The target is an endonuclease/exonuclease/phosphatase domain-containing protein from Ancylostomatidae.

Target sequence (residues cited without a prefix): MMTICAFNARTLASEASIEDLMVQARKTRYDVIGLTETRRHRPLNATFDTGEELFLGTCDSRGVGGVGVLVNTNLAMNIDSFEQLTTRIGRLRLRRCGSMPALTVFVAYAPTSS

Starting antibody Fv (heavy chain HC and light chain LC, each numbered sequentially): VH: EVQLQQSGPVLVKPGASVKISCKASGYTFNDYHMHWVRQSNGKSLEWIGRIYPEKGLTSYKHNFKDKASLTVDKSSSTAYMELHSLTSEDSAVYYCARGTFRYWGQGTTLTVSS VL: QAVVTQESALTTSPGETVTLTCRSSTGAVTDGHSANWVQEKPDHLFTGLIAGTLPGFPGVPARFSGSLIGDKAALTITGAQTEDEAIYFCALKYNNIYVFGGGTKLTVL

In silico complex, binder last:
């Protein structure tokens, strides 16, 4: 059983906001967290001491959007790729491992209508 | 405090197998990847592989796939590396290291001599 | 087979800023290579300093920082101290494997 969560980060542009994300993520059972509204102007990929893998794409020129994923330590070795297809859509590919099939996970950000 | 205590030095003949242990304390053993690295001639470091203790998932550098076997005993918080078909070229100091290489064991000297 | 290259030796003085670099034979070093910096002090005393461009691990002096400069990963020591005399290794991640550089011996005189 794989647990996939979605989280609107509101911003992950600073080291402090990323640290806050990790504190909250470690309190949660998850295998993959989809992240929206990351609002970064430069992409970021990071591996944490505990083995989590973070992939953050970029926002648009107005600072809107940005998507990413956080992959927990237990799936870090299964990561094939993360690609930001647009500022609102990201794709995580996980390779086959044991009885777990190859999987593709999409993260999509839908702007607030109001 | 985090400690990684490795088994003592080993002297063996070519063709033998050995099993080196790395006992962890001061943290939750299952939450971190454990790496194995060797240092030959007192200079170069070679990454051998890593294991995720919770699932027993491993990855190895290609040239070590048939040389090394990584396992864990979760109940004793101990990681193991078994080295097979030893030659004098395998003489080195072998280290376990946690996570993103933050903490290291004290090293285990392996001498392969006819 | 990826080769990771570091300066073999660098000399600095107390209070100076020194930058050690880490180059990949495969091309520019990116965040995806997750450059890890490790310090070896005498008698094989190994300690990790930094993973990638994240802040140094707890207990690591603030003078150590990791960055990407041009096509390389870099470890910068701002205000070097005599106790920083050590050998510094970088490790780059390629998919699920790591490759260490040859190490840089830093002398602080």
């Amino acid at each position: 059983m794989m647990t996939i969560c979605a989280f609107n980060a509101r911003t992950l542009a600073s080291e402090a906001s990323i640290e806050d994300l990790m504190v909250q993520a470690r309190k949660t059972r998850y295998d993959v967290i989809g992240l929206t509204e990351t609002r970064r102007h430069r992409p970021l990929n990071a591996t944490f001491d505990t083995g989590e893998e973070l992939f953050l794409g970029t926002c648009d020129s107005r600072g809107v959007g940005g998507v990413g994923v956080l992959v927990n330590t237990n799936l870090a070795m299964n990561i094939d790729s993360f690609e930001q297809l647009t500022t609102r859509i990201g794709r995580l590919r996980l390779r086959r491992c044991g009885s777990m099939p190859a999987l593709t996970v999409f993260v999509a950000y839908a702007p607030t209508s109001s | 405090e985090v400690q990684l205590q490795q088994s003592g030095p080993v002297l063996v003949k070519p063709g033998a197998s050995v099993k080196i242990s790395c006992k962890a304390s001061g943290y939750t053993f299952n939450d971190y990847h454990m790496h194995w690295v060797r240092q030959s001639n007192g200079k170069s470091l070679e990454w051998i592989g890593r294991i995720y203790p919770e699932k027993g998932l491993t990855s190895y550098k290609h040239n070590f796939k048939d040389k090394a076997s990584l396992t864990v005993d979760k109940s004793s918080s101990t990681a193991y590396m078994e080295l097979h078909s030893l030659t004098s070229e395998d003489s080195a100091v072998y280290y376990c290291a946690r996570g993103t290489f933050r903490y290291w064991g004290q090293g285990t000297t392996l001498t392969v001599s006819s | 087979q990826a080769v990771v290259t570091q300066e073999s030796a660098l000399t600095t003085s107390p209070g100076e800023t020194v930058t050690l670099t880490c180059r990949s034979s495969t091309g520019a070093v990116t965040d995806g290579h997750s450059a890890n910096w490790v310090q070896e002090k005498p008698d094989h005393l190994f300690t990790g300093l930094i993973a990638g461009t994240l802040p140094g691990f707890p207990g690591v002096p603030a003078r150590f920082s990791g960055s990407l400069i041009g096509d390389k990963a870099a470890l910068t020591i701002t205000g070097a101290q005599t106790e920083d005399e050590a050998i510094y290794f970088c490790a780059l991640k390629y998919n699920n494997i790591y490759v260490f550089g040859g190490g840089t011996k830093l002398t602080v005189l």

All structures and binding effects described here are computed predictions, not measurements.

Q: In CDR-L3, LC K93 forms a salt bridge with the target's E53, while LC N96 touches M77 and hydrogen-bonds to its backbone. Does LC K93H/N96L send binding up, send it down, or leave it flat?

A: Sharply down, by prediction. The candidate cannot be placed reliably, so its contacts are unknown. Losing a positive charge or a hydrogen-bonding amide could be responsible.

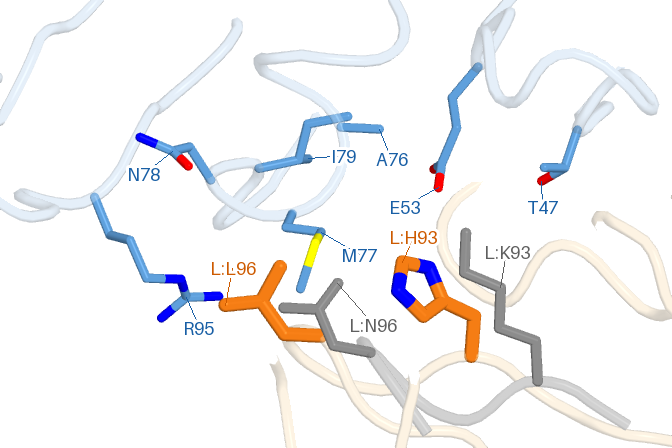
LC K93H/N96L near target E53, M77 and R95, with old side chains gray, new ones orange and target residues blue. The close-ups each come from a single predicted structure, whose polar contacts are dashed; some don't hold up in repeat predictions, and the text doesn't count them.

Q: HC L57, in CDR-H2, only grazes the target's N74, M77 and C97. Would HC L57K make a stronger or a weaker candidate?

A: Stronger, as modelled, and it becomes the working design. Lysine lies against M77 and C97 and hydrogen-bonds to N78 and the N74 backbone. Its reach and polar tip probably suit this patch, outweighing a lost salt bridge between HC R102 and D49.

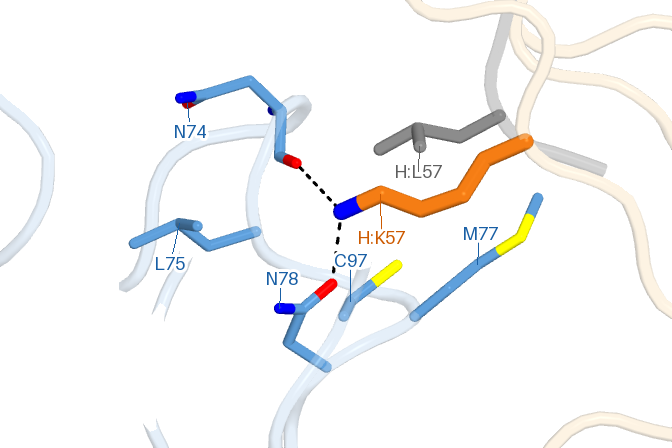
HC L57K beside target N74, M77, N78 and C97.

Q: HC K57 holds those new contacts, while HC T100, in CDR-H3, touches T47 and hydrogen-bonds to D49. What does HC K57Q/T100N do to binding?

A: It enhances predicted binding, and both substitutions are kept. Glutamine retains the M77 contact and N78 bond. Asparagine bonds to the T47 backbone while its own backbone still bonds to D49. Either amide could account for the gain.

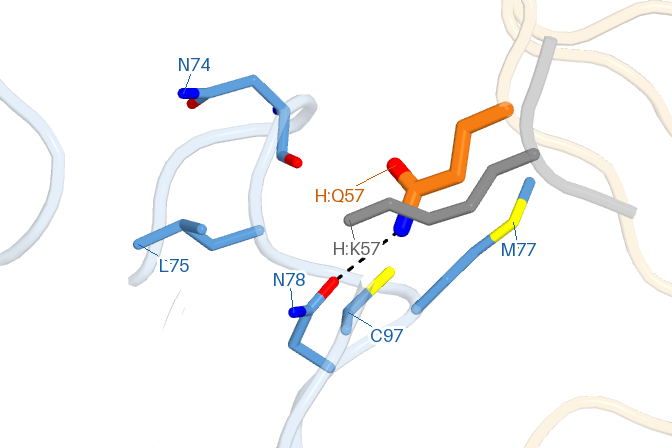
HC K57Q with target N74, M77 and N78.

Q: HC S59 in CDR-H2 brushes M77, HC G99 in CDR-H3 brushes D49, and LC D31 in CDR-L1 rests against N45. Is HC S59T/G99S with LC D31Q tolerated without loss of affinity?

A: No, predicted affinity falls steeply. No dependable model of the complex emerges, so contacts cannot show which substitution is at fault.

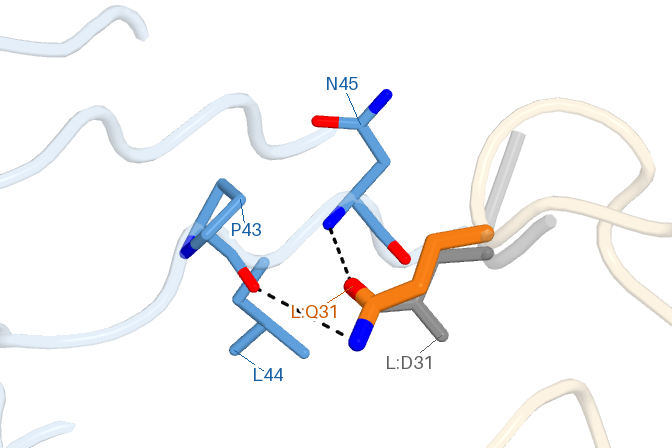
LC D31Q near target P43, L44 and N45.

Q: LC D31 touches N45, LC F57 in CDR-L2 touches D49, and LC N95 in CDR-L3 hydrogen-bonds to the target's R95. Does LC D31L/F57K/N95G damage binding?

A: It doesn't; computed binding improves, and all three carry forward. Leucine spreads over P43, L44 and N45, and its backbone bonds to N45. Lysine makes no lasting contact, and glycine only skims the target. Nonpolar packing by leucine is a plausible cause, though it is not isolated and several hydrogen bonds shift elsewhere.

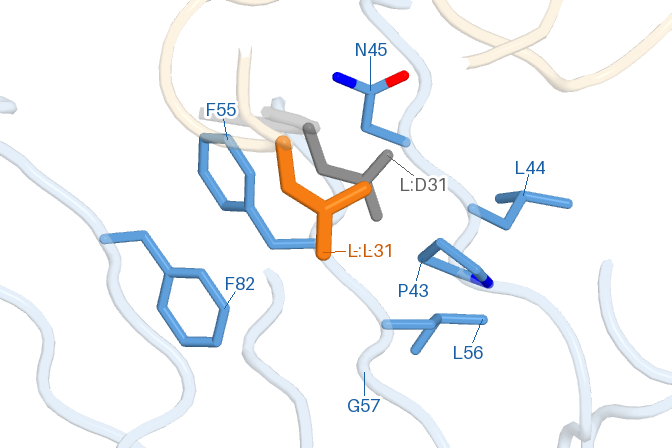
LC D31L near target P43, L44 and N45, with the old binder overlaid on the new pose.

Q: HC Q57 touches M77 and bonds to N78, and HC N100 lies along T47, F48 and D49. Were the binder to carry HC Q57V/N100T, how would it fare against the working design?

A: Far worse, the prediction says. Valine keeps M77 but loses the N78 bond, and threonine touches T47 and bonds to D49. Hydrogen bonds from LC A51 to T47 and LC T53 to N45 also disappear, suggesting a looser hold on that target strand.

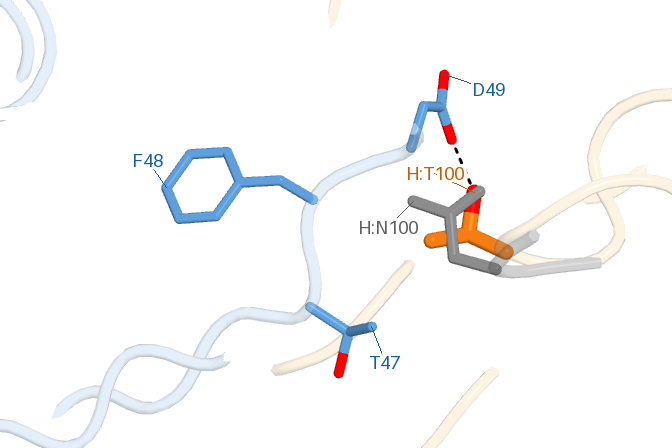
HC N100T beside target T47, F48 and D49.

Q: LC L31 covers P43, L44 and N45, and LC P55, in CDR-L2, touches E15. Up, down, or flat: where does LC L31Y/P55L take binding?

A: Far down, as computed. Tyrosine keeps only L44, the new leucine meets F48 instead of E15, and LC A51 loses its backbone bond with T47. The bulky ring or the loss of proline's rigidity may displace the light chain.

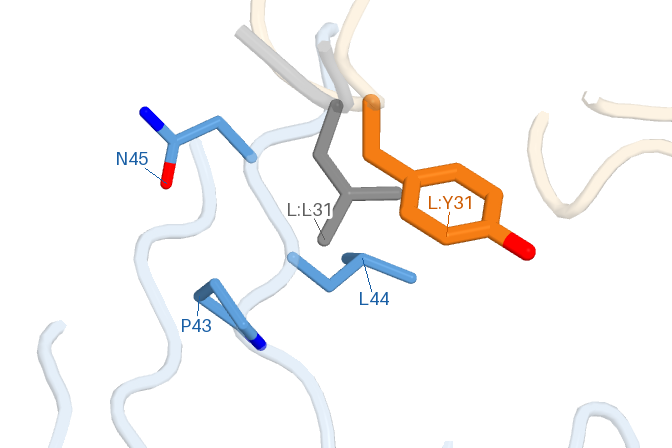
LC L31Y near target P43, L44 and N45, with the old binder overlaid on the new pose.

Q: HC S59 grazes M77, and LC T53, in CDR-L2, bonds to N45 through both backbone and side chain. Would HC S59N with LC T53V bind more strongly or more weakly?

A: Much more weakly, by prediction. Asparagine contacts M77, and valine contacts L44 while keeping the backbone bonds. However, the threonine hydroxyl's bond is gone, as is that of HC Q57 to N78. The added packing apparently cannot compensate.

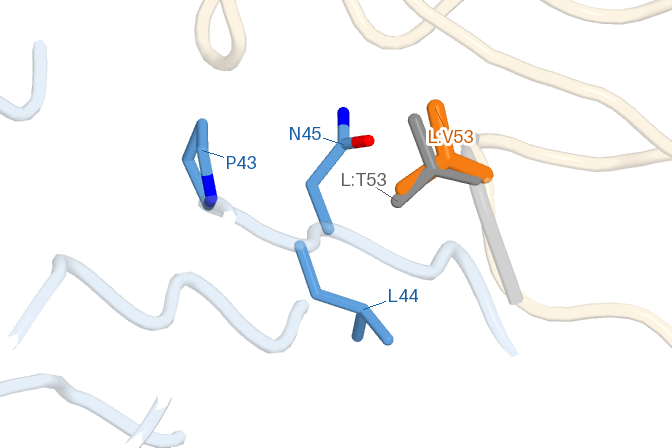
LC T53V with target P43, L44 and N45.

Q: HC R98, in CDR-H3, forms a salt bridge with D49, and LC L31 sits against P43, L44 and N45. Explain what HC R98Y with LC L31F does to binding.

A: It greatly impairs modelled binding. Phenylalanine reaches further, adding F55, L56, G57 and F82, but tyrosine finds no stable partner and HC N100 loses its packing against F48 and D49. Removing a positive charge beside acidic D49 may be the cost, although phenylalanine could share the blame.

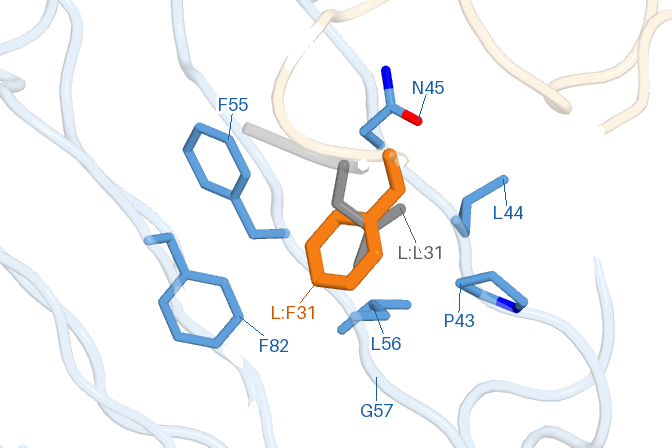
LC L31F among target P43, N45, F55, L56 and F82.

Q: HC N100 contacts T47, F48 and D49, whereas LC H33, in CDR-L1, has no consistent contact. Is HC N100T with LC H33I tolerated?

A: Yes, predicted affinity even improves, making this the working design. Threonine touches T47 and bonds to D49. The isoleucine backbone bonds to N45, and LC L31 gains F55 and L56. Since the same threonine appears in an earlier losing candidate, isoleucine may be helping by settling CDR-L1, but it is not tested alone.

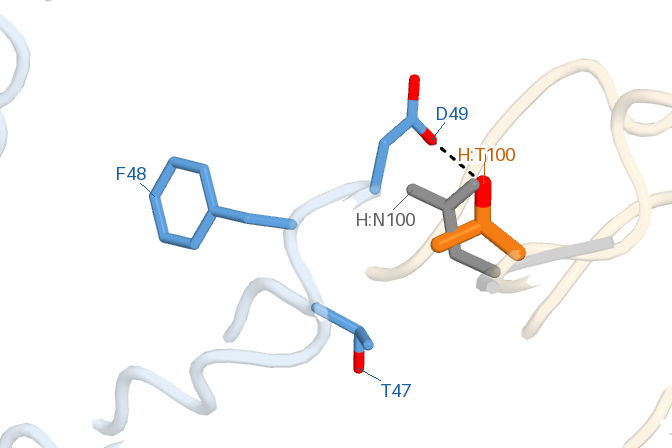
HC N100T near target T47, F48 and D49.

Q: HC S59 skims M77, and LC L31 now nestles among P43, L44, N45, F55, L56 and F82. Assess whether HC S59W with LC L31T damages binding.

A: It does; expected binding suffers badly, and no trustworthy bound arrangement is found. Tryptophan may be too large for its site, or threonine too small and polar for the greasy patch.

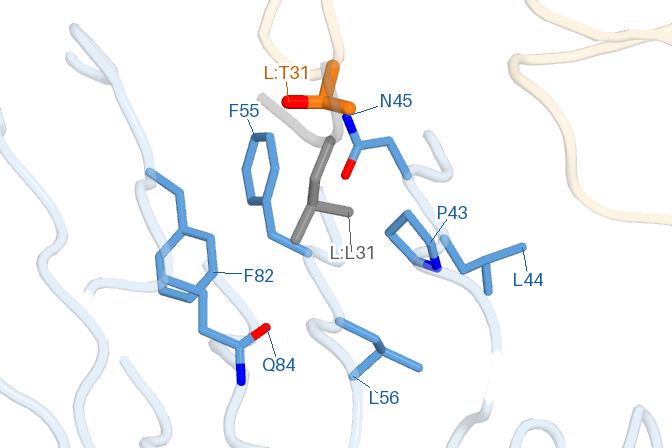
LC L31T among target L44, F55, L56 and F82.

Q: In CDR-H2, HC R50 touches M77 and HC Y52 touches T73 and N74, while LC L31 fills its nonpolar patch. How would a binder carrying HC R50I/Y52F and LC L31A compare with the working design?

A: It is predicted to fare far worse. Phenylalanine preserves the tyrosine's contacts, but isoleucine hardly reaches M77 and alanine gives up nearly all of the leucine's packing. LC A51 also loses its bond with T47. The shorter side chains probably leave gaps.

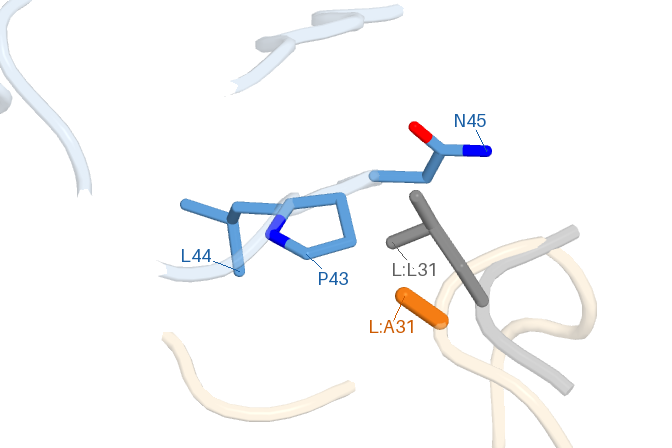
LC L31A near target P43, L44 and N45, with the old binder overlaid on the new pose.

Q: LC T53 hydrogen-bonds to N45, and LC N96 to M77, I79 and R95. With LC T53D/N96G, is binding up, down, or flat?

A: Down, as modelled. Aspartate keeps the N45 bonds and adds L44, whereas glycine makes only glancing contact. HC Q57 also loses its N78 bond. The missing asparagine network seems the likelier cause, though the new charge may contribute.

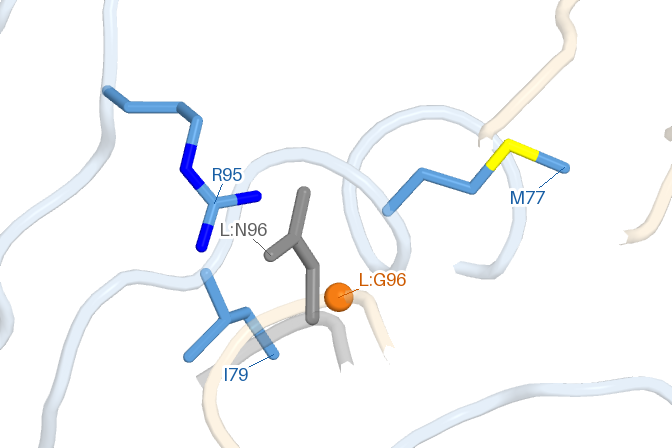
LC N96G beside target M77, I79 and R95.

Q: In CDR-H3, HC G99 brushes D49 and HC R102 has no persistent contact. Would HC G99H/R102T be a stronger or a weaker candidate?

A: Weaker, by prediction. Histidine gains packing against T47 and D49, and threonine stays off the target, so the contacts do not explain the decline.

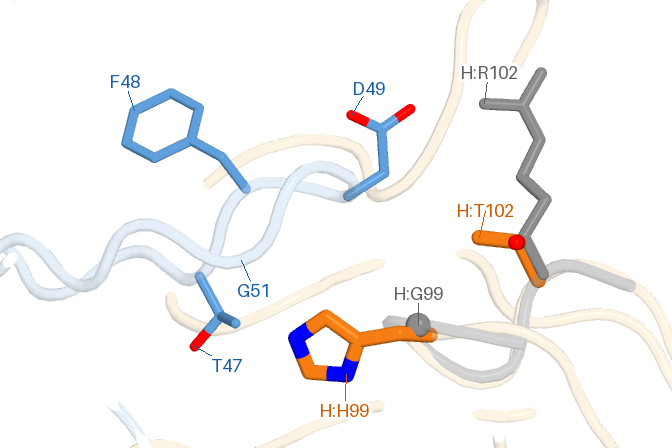
HC G99H/R102T with target T47, F48 and D49.

Q: HC H33, in CDR-H1, touches T73 and M77, while HC Q57 touches M77 and bonds to N78. What does HC H33M/Q57M do to binding?

A: It leaves computed binding about unchanged, and the working design stands. Both methionines lie against M77, while the T73 contact and N78 bond vanish. That bond therefore seems dispensable, at least when flexible nonpolar side chains surround M77.

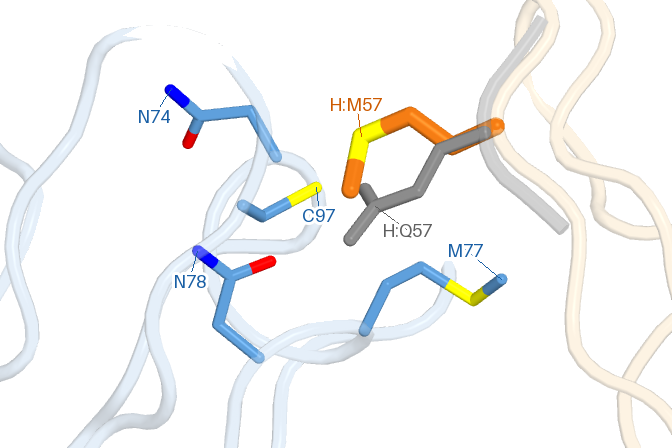
HC Q57M near target N74, M77, N78 and C97.

Q: HC T100 touches T47 and bonds to D49, and LC S34, in CDR-L1, touches N45. Is HC T100N with LC S34L tolerated without loss of affinity?

A: Yes, with predicted affinity about the same, though neither substitution is kept. Asparagine bonds to the T47 backbone, and leucine contacts N45, A46, E53 and F55. These gains may be offset as LC L31 releases L44 and LC N96 loses its bond to R95.

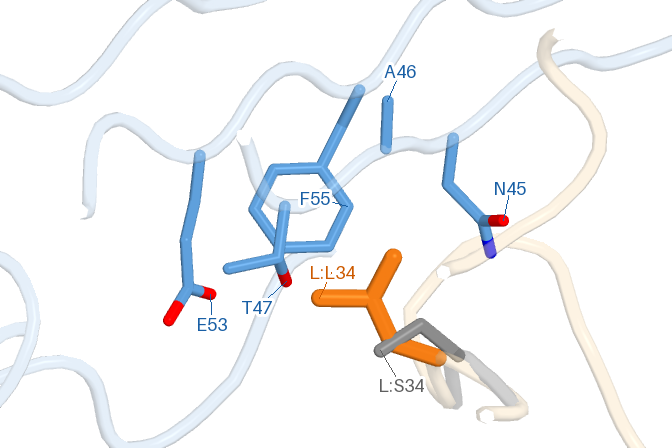
LC S34L among target N45, A46, E53 and F55.

Q: HC Y32, in CDR-H1, rests against D49 and T50. Assess whether HC Y32R damages binding.

A: It doesn't; modelled binding is stable, and the working design stays. Arginine keeps T50, forms a salt bridge with D49 and bonds to its backbone, but HC T100 loses its own D49 bond. The aspartate appears simply to trade partners.

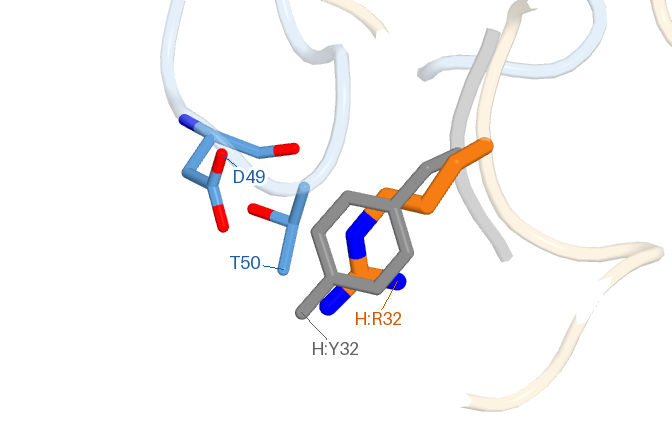
HC Y32R beside target D49 and T50.

Q: HC S59 grazes M77, and the backbone of LC I33 bonds to N45. Were the binder to carry HC S59G and LC I33P, how would it fare?

A: Far worse than the working design, as computed. Glycine still only skims M77. Proline loses the N45 bond, and LC L31 lets go of L44, F55 and L56. Proline's constrained backbone, which lacks an amide hydrogen, may distort CDR-L1, although glycine could also do harm.

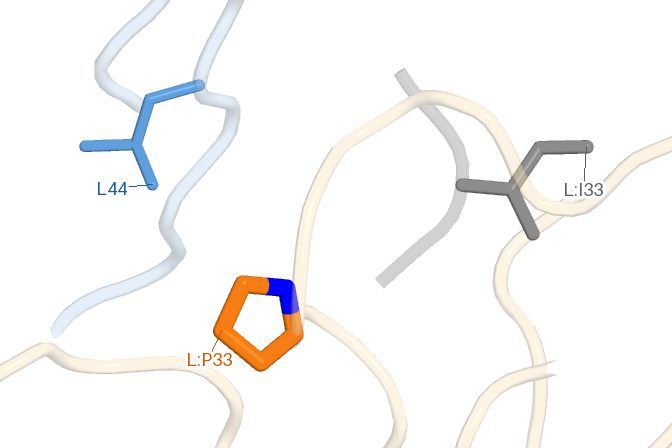
LC I33P near target L44, with the old binder overlaid on the new pose.

The best design overall carries HC L57Q and LC D31L/H33I/F57K/N95G, with HC 100 back at threonine. It is predicted to bind far better than the start, through a confidently modelled interface.

Its sequence: VH: EVQLQQSGPVLVKPGASVKISCKASGYTFNDYHMHWVRQSNGKSLEWIGRIYPEKGQTSYKHNFKDKASLTVDKSSSTAYMELHSLTSEDSAVYYCARGTFRYWGQGTTLTVSS VL: QAVVTQESALTTSPGETVTLTCRSSTGAVTLGISANWVQEKPDHLFTGLIAGTLPGKPGVPARFSGSLIGDKAALTITGAQTEDEAIYFCALKYGNIYVFGGGTKLTVL

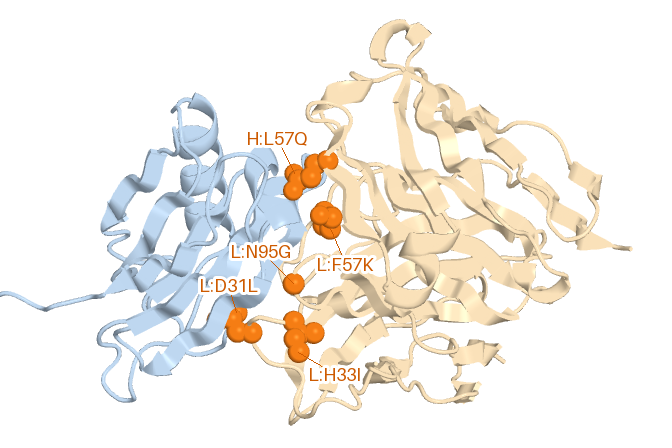
The whole final complex, with the target pale blue, the binder pale orange and side chains that differ from the start as orange spheres.

The predictions favor a light chain that follows the target strand around N45 and T47, making backbone hydrogen bonds through LC L31, I33, A51 and T53. They favor leucine at LC 31 for the nonpolar patch around L44, F55 and F82, with LC L54 covering I18, A46 and F48. Polar partners matter too: lysine at LC 93 for E53, and asparagine at LC 96 for M77, I79 and R95.

On the heavy chain, the models favor a long, unbranched side chain at HC 57 beside M77, with HC H33, R50 and Y52 retained around T73, N74 and M77. Near D49, threonine or asparagine serves at HC 100, and tyrosine or arginine at HC 32.

Poorly predicted candidates include those with small, polar or aromatic replacements at LC 31, proline at LC 33, or replacements of HC S59, R98 or G99 or of LC T53, K93 or N96. All of these come with other substitutions, so they are risks to avoid rather than proven individual faults. Extra contacts alone do not ensure better predicted binding.